# Substitutions in a minibinder against a lasso peptide biosynthesis B2 protein

The target is a lasso peptide biosynthesis B2 protein from Lentisphaerota, possibly a single domain of it. The binder is a helical minibinder of 76 residues. All structures here are computer models, and every effect on binding is predicted from them rather than measured.

Target sequence: MNKLLKIPGKIKRADKVFLAETLLWLFTSRLMIWFLPFKAIKPFLGEHMKNSALTDRKTLSQLRKTRNYVLKIGKFVPWKCTCYVDAITAKQLLKRRKIQTTLYFGVGKDDKKKLIAHAWLQCGDIIVTGGDCRHNYKEVSYYT

Starting binder: SVKKLFKKLLKALEDDDEDGVVDVMRELRNSDDDKAWDIYDSFIDLLIKAVSKGGKFKKKEILDAFLHNLDIVFDD

The site spans a set of target strands and the helices beside them. Helix 3 of the binder lies across the target's Phe38, Tyr84, Phe105 and Ala117. Helix 2 and two binder loops meet the strands around Val107, Leu115 and Val140, a region bordered by lysines.

## Ile48Thr

The binder's Ile48 rests against the target's Phe38, Tyr84 and Phe105. With threonine in its place, predicted binding is essentially unchanged. The smaller side chain loses Phe38 but keeps the other rings, and the binder's Ile44 now reaches Phe105, which may compensate. The starting design is retained.

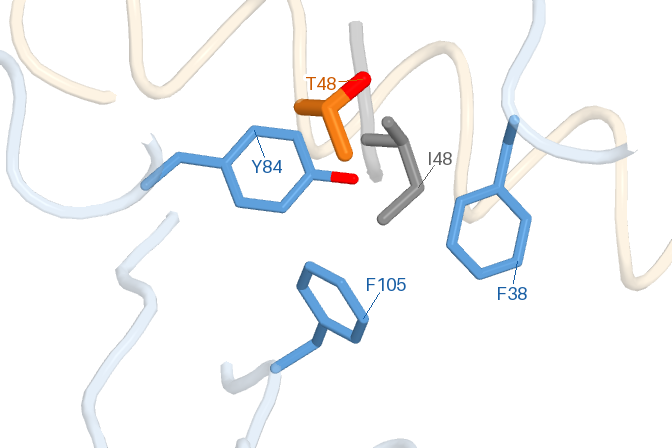
Ile48Thr beside the target's Phe38, Tyr84 and Phe105, with the old side chain in gray, the new one in orange and target residues in blue. Here and below, any dashes link polar atoms that lie close in one sampled model; a bond that most other predictions lack is treated as absent in the text.

## Ser52Glu

Ser52, on helix 3, only grazes the target's Ile33, Thr82 and Tyr84. The glutamate mutant is predicted to bind better and becomes the best design so far. Glu52 forms a salt bridge with the target's Arg30, lies against Ile33 and Thr82, and makes hydrogen bonds to Thr82 and, through backbone, to Lys80. The gain probably comes from a side chain long enough to reach these partners and charged to complement the arginine.

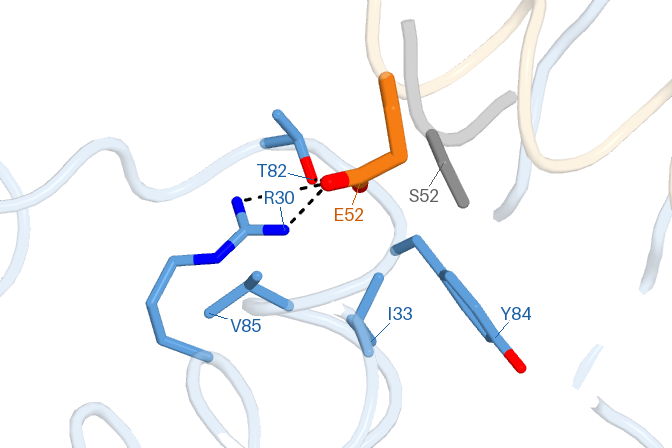
Ser52Glu with the target's Arg30, Ile33, Thr82 and Tyr84.

## Asp19Tyr and Tyr40Arg

The binder's Asp19 forms a salt bridge with the target's Lys138, while Tyr40 hydrogen-bonds to the target's His48 and Ser141. Replacing both leaves predicted binding about the same, and neither substitution is kept. Tyr19 trades the salt bridge for a hydrogen bond to the same lysine. Arg40 still touches His48, but loses the hydrogen bonds and brings positive charge near the target's Lys42. A new salt bridge from the binder's Asp38 to the target's Lys39 may offset these costs.

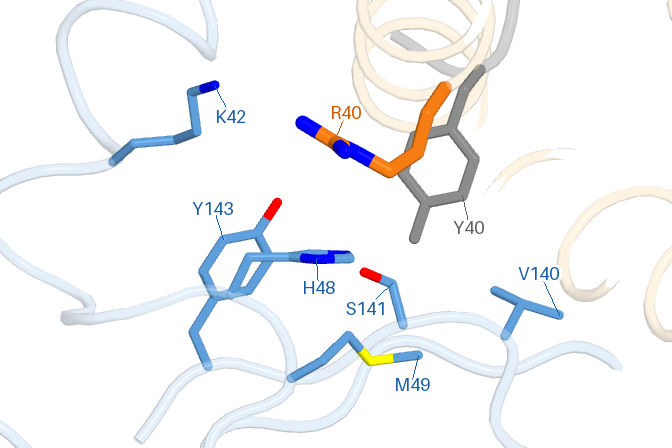
Tyr40Arg near the target's Lys42, His48 and Ser141.

## Glu18Ala

Glu18, on helix 2, lies along the target's Gly108, Lys109 and Lys138. Shortening it to alanine has no appreciable effect on predicted binding. Only the Gly108 contact survives, suggesting that brushing the flexible lysines contributes little. Glu18 stays.

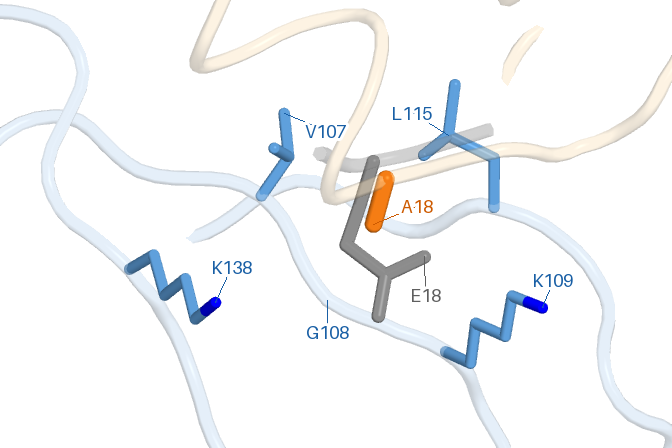
Glu18Ala with the target's Gly108, Lys109 and Lys138.

## Arg29Lys

The binder's Arg29 touches the target's Met49 and hydrogen-bonds to the backbone of Val140. The lysine mutant is predicted to bind about equally well and is set aside. Lys29 keeps the Met49 contact without the hydrogen bond, so that bond appears dispensable.

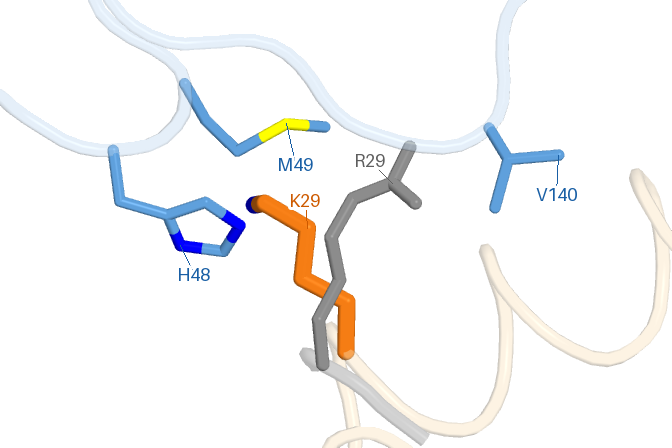
Arg29Lys beside the target's His48, Met49 and Val140.

## Asp16Asn and Glu52Leu

Asp16, in a binder loop, contacts the target's Lys114 and Leu115, with a salt bridge to the former and a hydrogen bond to the backbone of the latter. Glu52 engages the target's Arg30, Ile33, Lys80 and Thr82. Together, the substitutions are predicted to weaken binding, and the mutant is dropped.

Asn16 keeps the hydrogen bond but not the salt bridge. Leu52 gives up all of the glutamate's partners and settles against the target's Phe38 and Tyr84. Losing the polar interactions around Arg30 is a plausible cause, although this mutant cannot separate the two changes.

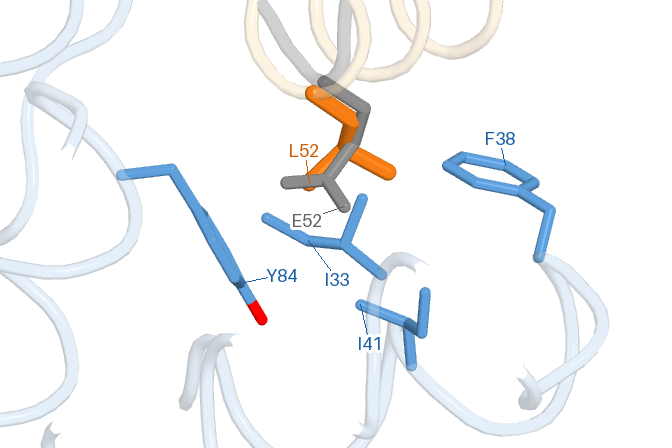
Glu52Leu near the target's Ile33, Phe38 and Tyr84, with the old binder superimposed on the new pose.

## Asp41Gln and Ile44Lys

On helix 3, Asp41 pairs with the target's Lys42, and Ile44 leans on the target's Phe38. Predicted binding is reduced in the double mutant, which is not carried forward. Gln41 loses the salt bridge and only skims the target's His48. Lys44 leaves Phe38 to touch Ser141 and hydrogen-bond to Tyr143. Removing an acid and adding a base may suit this lysine-bearing surface poorly, but either substitution could be responsible.

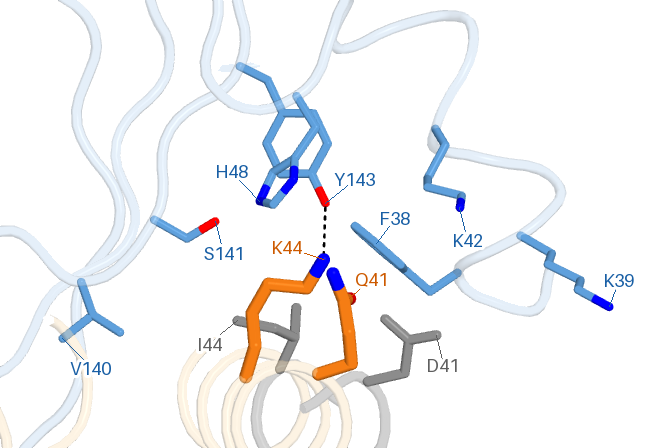
Ile44Lys and Asp41Gln with the target's Phe38, Lys42, His48, Ser141 and Tyr143.

## Val21Phe and Ile44Val

The binder's Val21 contacts the target's Val107, and Ile44 contacts Phe38. This mutant is predicted to bind much like the best design so far, so both original residues stay. Phe21 extends to the target's Val140, while the binder's Phe43 loses that same partner. Val44 exchanges Phe38 for Ser141. Nonpolar contact seems to be redistributed rather than increased, and losing Phe38 at position 44 need not be costly.

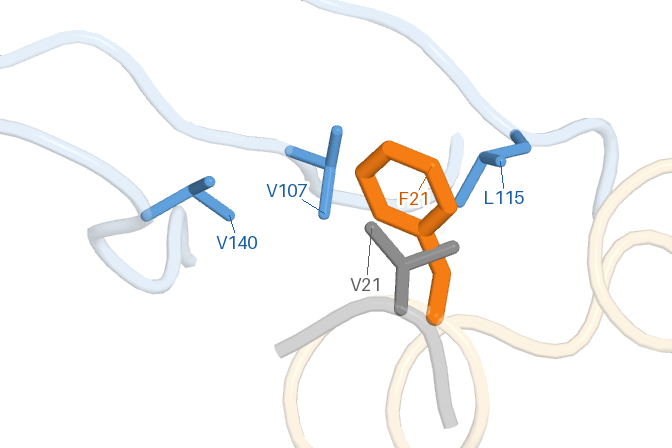
Val21Phe among the target's Val107, Leu115 and Val140.

## Arg29Tyr

Here an aromatic ring replaces the arginine that reaches the target's Met49 and the Val140 backbone. Predicted binding holds steady, and the substitution is not adopted. Tyr29 lies against the target's His48 and Met49 without the hydrogen bond. Taken with the lysine mutant, this suggests that position 29 needs neither that bond nor a positive charge.

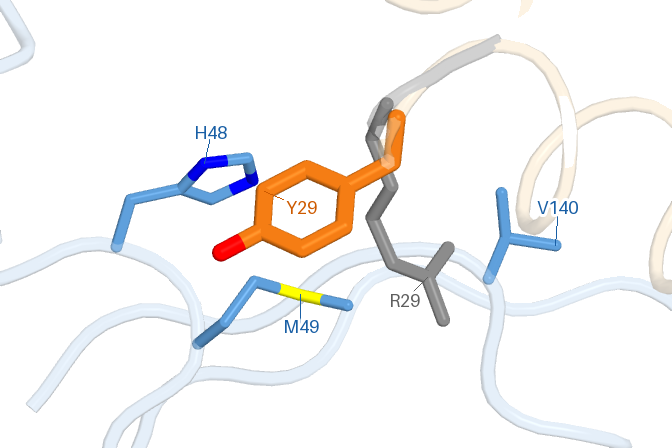
Arg29Tyr with the target's His48, Met49 and Val140.

## Tyr40Phe

This substitution removes the hydroxyl from Tyr40, which hydrogen-bonds to the target's His48 and Ser141. Predicted binding is unchanged. The phenyl ring still touches both residues, and the binder's Arg26 gains a salt bridge with the target's Glu139. As with arginine at this position, the lost hydrogen bonds appear replaceable. Tyr40 is retained.

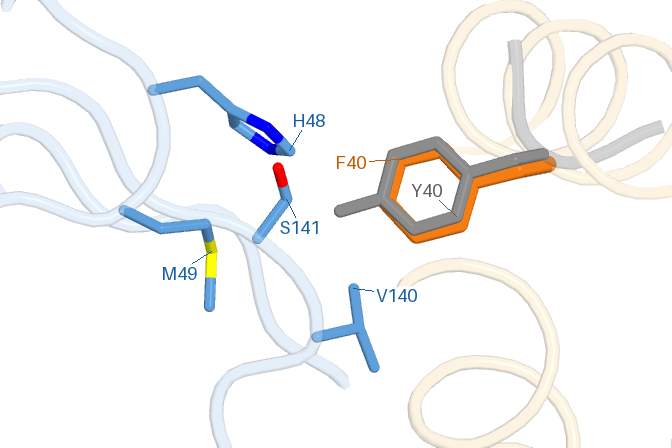
Tyr40Phe next to the target's His48 and Ser141.

## Lys56Arg

Lys56, in the loop after helix 3, makes only glancing contact with the target's Asp110 and Leu115. Arginine is predicted neither to strengthen nor to weaken binding, and is not kept. It does form a salt bridge with Asp110 and touch the target's Lys114 and Ile116. Such contacts may gain little if they remain exposed to water.

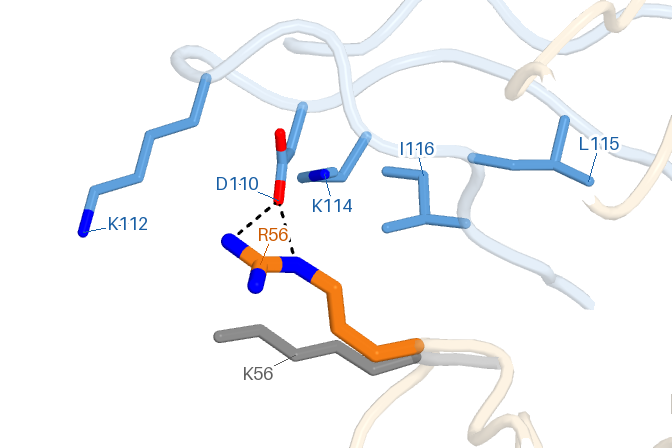
Lys56Arg with the target's Asp110, Lys114 and Ile116.

## Asp16Glu and Arg29Tyr

This mutant lengthens the acid that binds the target's Lys114 and Leu115, and again replaces the arginine beside Met49 and Val140. No clear change in binding is predicted, so the best design so far stands. Glu16 preserves the aspartate's interactions and adds a backbone hydrogen bond with the target's Lys109, while Tyr29 again meets His48 and Met49. Since Arg29Tyr is neutral alone, the longer acid is probably neutral too.

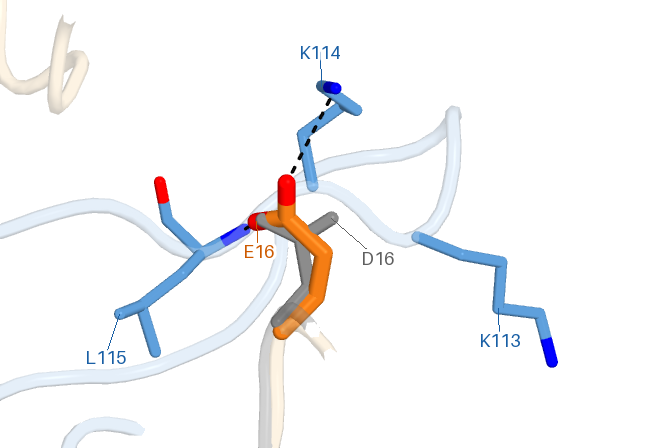
Asp16Glu beside the target's Lys113, Lys114 and Leu115.

## Glu18Gln

Glutamine removes the charge from Glu18, next to the target's Gly108, Lys109 and Lys138. The mutant shows similar predicted binding and is passed over. Gln18 keeps those neighbors and adds hydrogen bonds to the backbone of the target's Val107 and Asn136. Alanine, glutamate and glutamine thus fare alike despite quite different contacts, suggesting that little depends on this side chain.

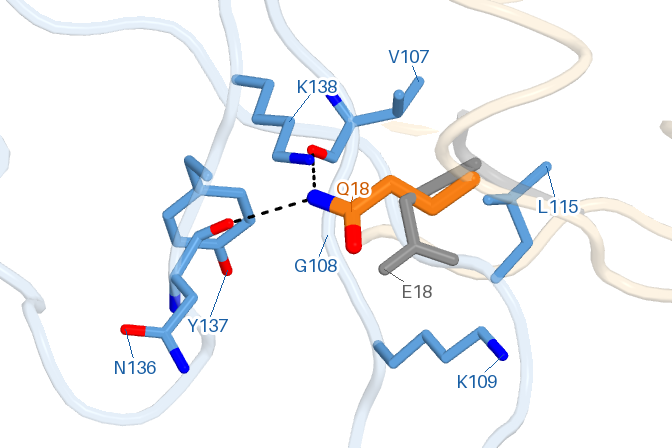
Glu18Gln with the target's Val107, Gly108, Lys109, Asn136 and Lys138.

## Glu52Tyr

Tyrosine replaces the glutamate that pairs with the target's Arg30 and contacts Ile33, Lys80 and Thr82. The mutant is predicted to bind far worse and is discarded. Tyr52 still touches Arg30 and Ile33 and hydrogen-bonds to the arginine, but the salt bridge and the bonds with Lys80 and Thr82 are gone. A bulky neutral ring apparently cannot stand in for the carboxylate. This agrees with the weaker predicted binding of the serine design and the leucine-containing mutant.

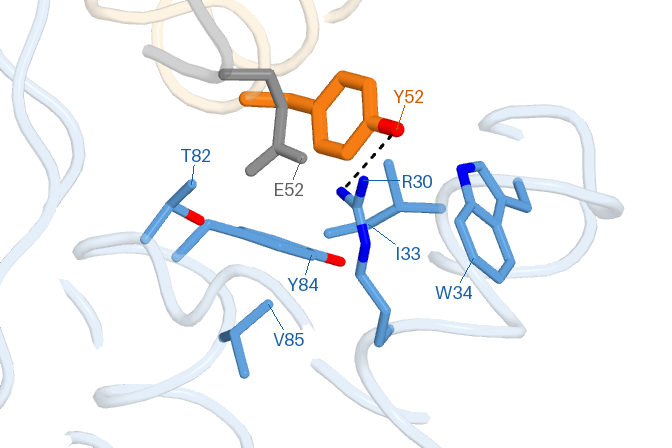
Glu52Tyr among the target's Arg30, Ile33, Thr82 and Tyr84.

## Asp16Met and Trp37Ser

Asp16 bonds with the target's Lys114 and Leu115, and Trp37, on helix 3, rests on the target's His48. Changing both makes little difference to predicted binding, and neither change is kept. Met16 stays against Lys114 and Leu115 and gains a backbone hydrogen bond with Lys109, but loses the aspartate's polar bonds. Ser37 makes no lasting contact, and the binder's Arg29 moves onto His48. The Lys114 salt bridge therefore seems expendable, which points, indirectly, to Leu52 as the main liability in the earlier Asp16Asn and Glu52Leu mutant.

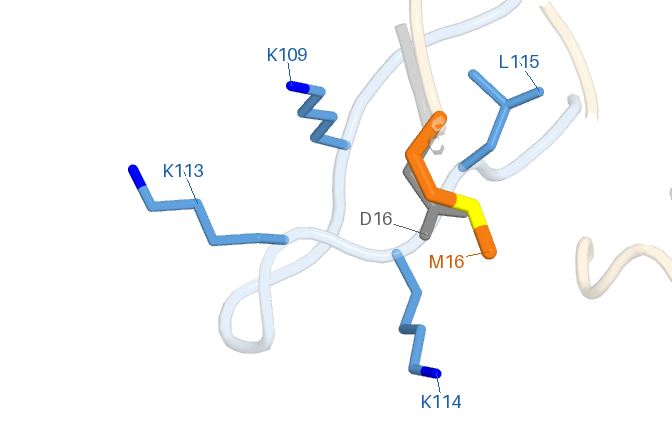
Asp16Met with the target's Lys109, Lys114 and Leu115.

## Asp45Gln and Val51Ile

On helix 3, Asp45 scarcely reaches the target's Phe38, while Val51 sits against the target's Cys83, Ala117 and His118. Predicted binding is improved, and both substitutions are carried forward. Gln45 now lies against Phe38, and Ile51 keeps the valine's partners while extending to Ala119. The binder's Arg29 also shifts from the target's Met49 to Tyr142. A neutral amide may suit the aromatic ring better than a carboxylate, and the extra carbon at position 51 may fill spare room. Neither is tested alone, so the gain belongs to the pair.

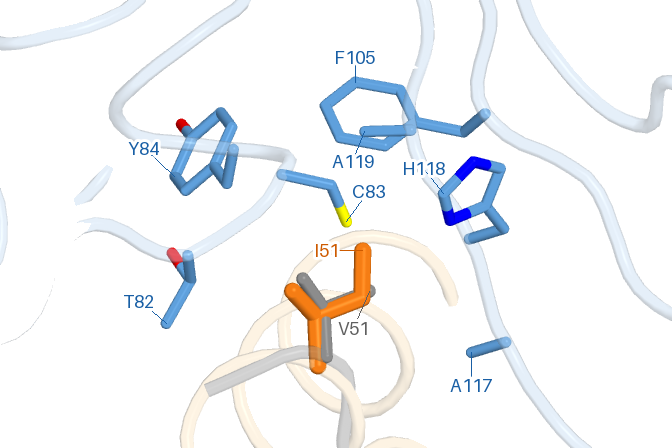
Val51Ile with the target's Cys83, Ala117, His118 and Ala119.

## The final design

The best design overall carries Asp45Gln, Val51Ile and Ser52Glu, all on helix 3. It is predicted to bind far better than the starting design, and its interface is modelled with confidence.

Final binder: SVKKLFKKLLKALEDDDEDGVVDVMRELRNSDDDKAWDIYDSFIQLLIKAIEKGGKFKKKEILDAFLHNLDIVFDD

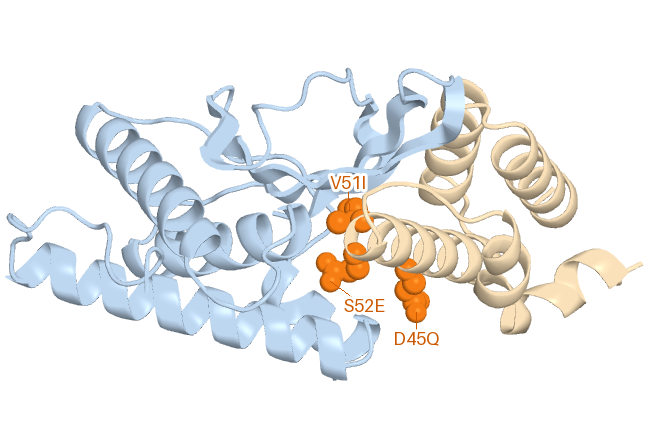
The final complex, with the target in pale blue, the binder in pale orange and the side chains that differ from the start as orange spheres.

## What the target wants from a binder

The predictions most clearly favor glutamate at binder position 52, where it meets the target's Arg30 and Thr82. They also favor Ile51 against the target's Cys83 and Ala117 to Ala119, combined with Gln45 against Phe38.

Binder residues Ile44, Leu47 and Ile48 cover the target's aromatic patch of Phe38, Tyr84 and Phe105, with valine at 44 or threonine at 48 tolerated in the mutants tried. The binder's Gly55 bonds backbone to backbone with the target's Ala117, and Phe57 covers Val107 and Leu115 to Ala117. Positions 47, 55 and 57 are never varied, so their importance is inferred from the structures alone.

Binder positions 16, 18, 19, 21, 29, 37, 40 and 56 accept changes, some tested only in pairs, and new contacts there bring no predicted gain. The predictions argue against tyrosine at 52, probably leucine there too, and against removing the acid at 41 while placing lysine at 44.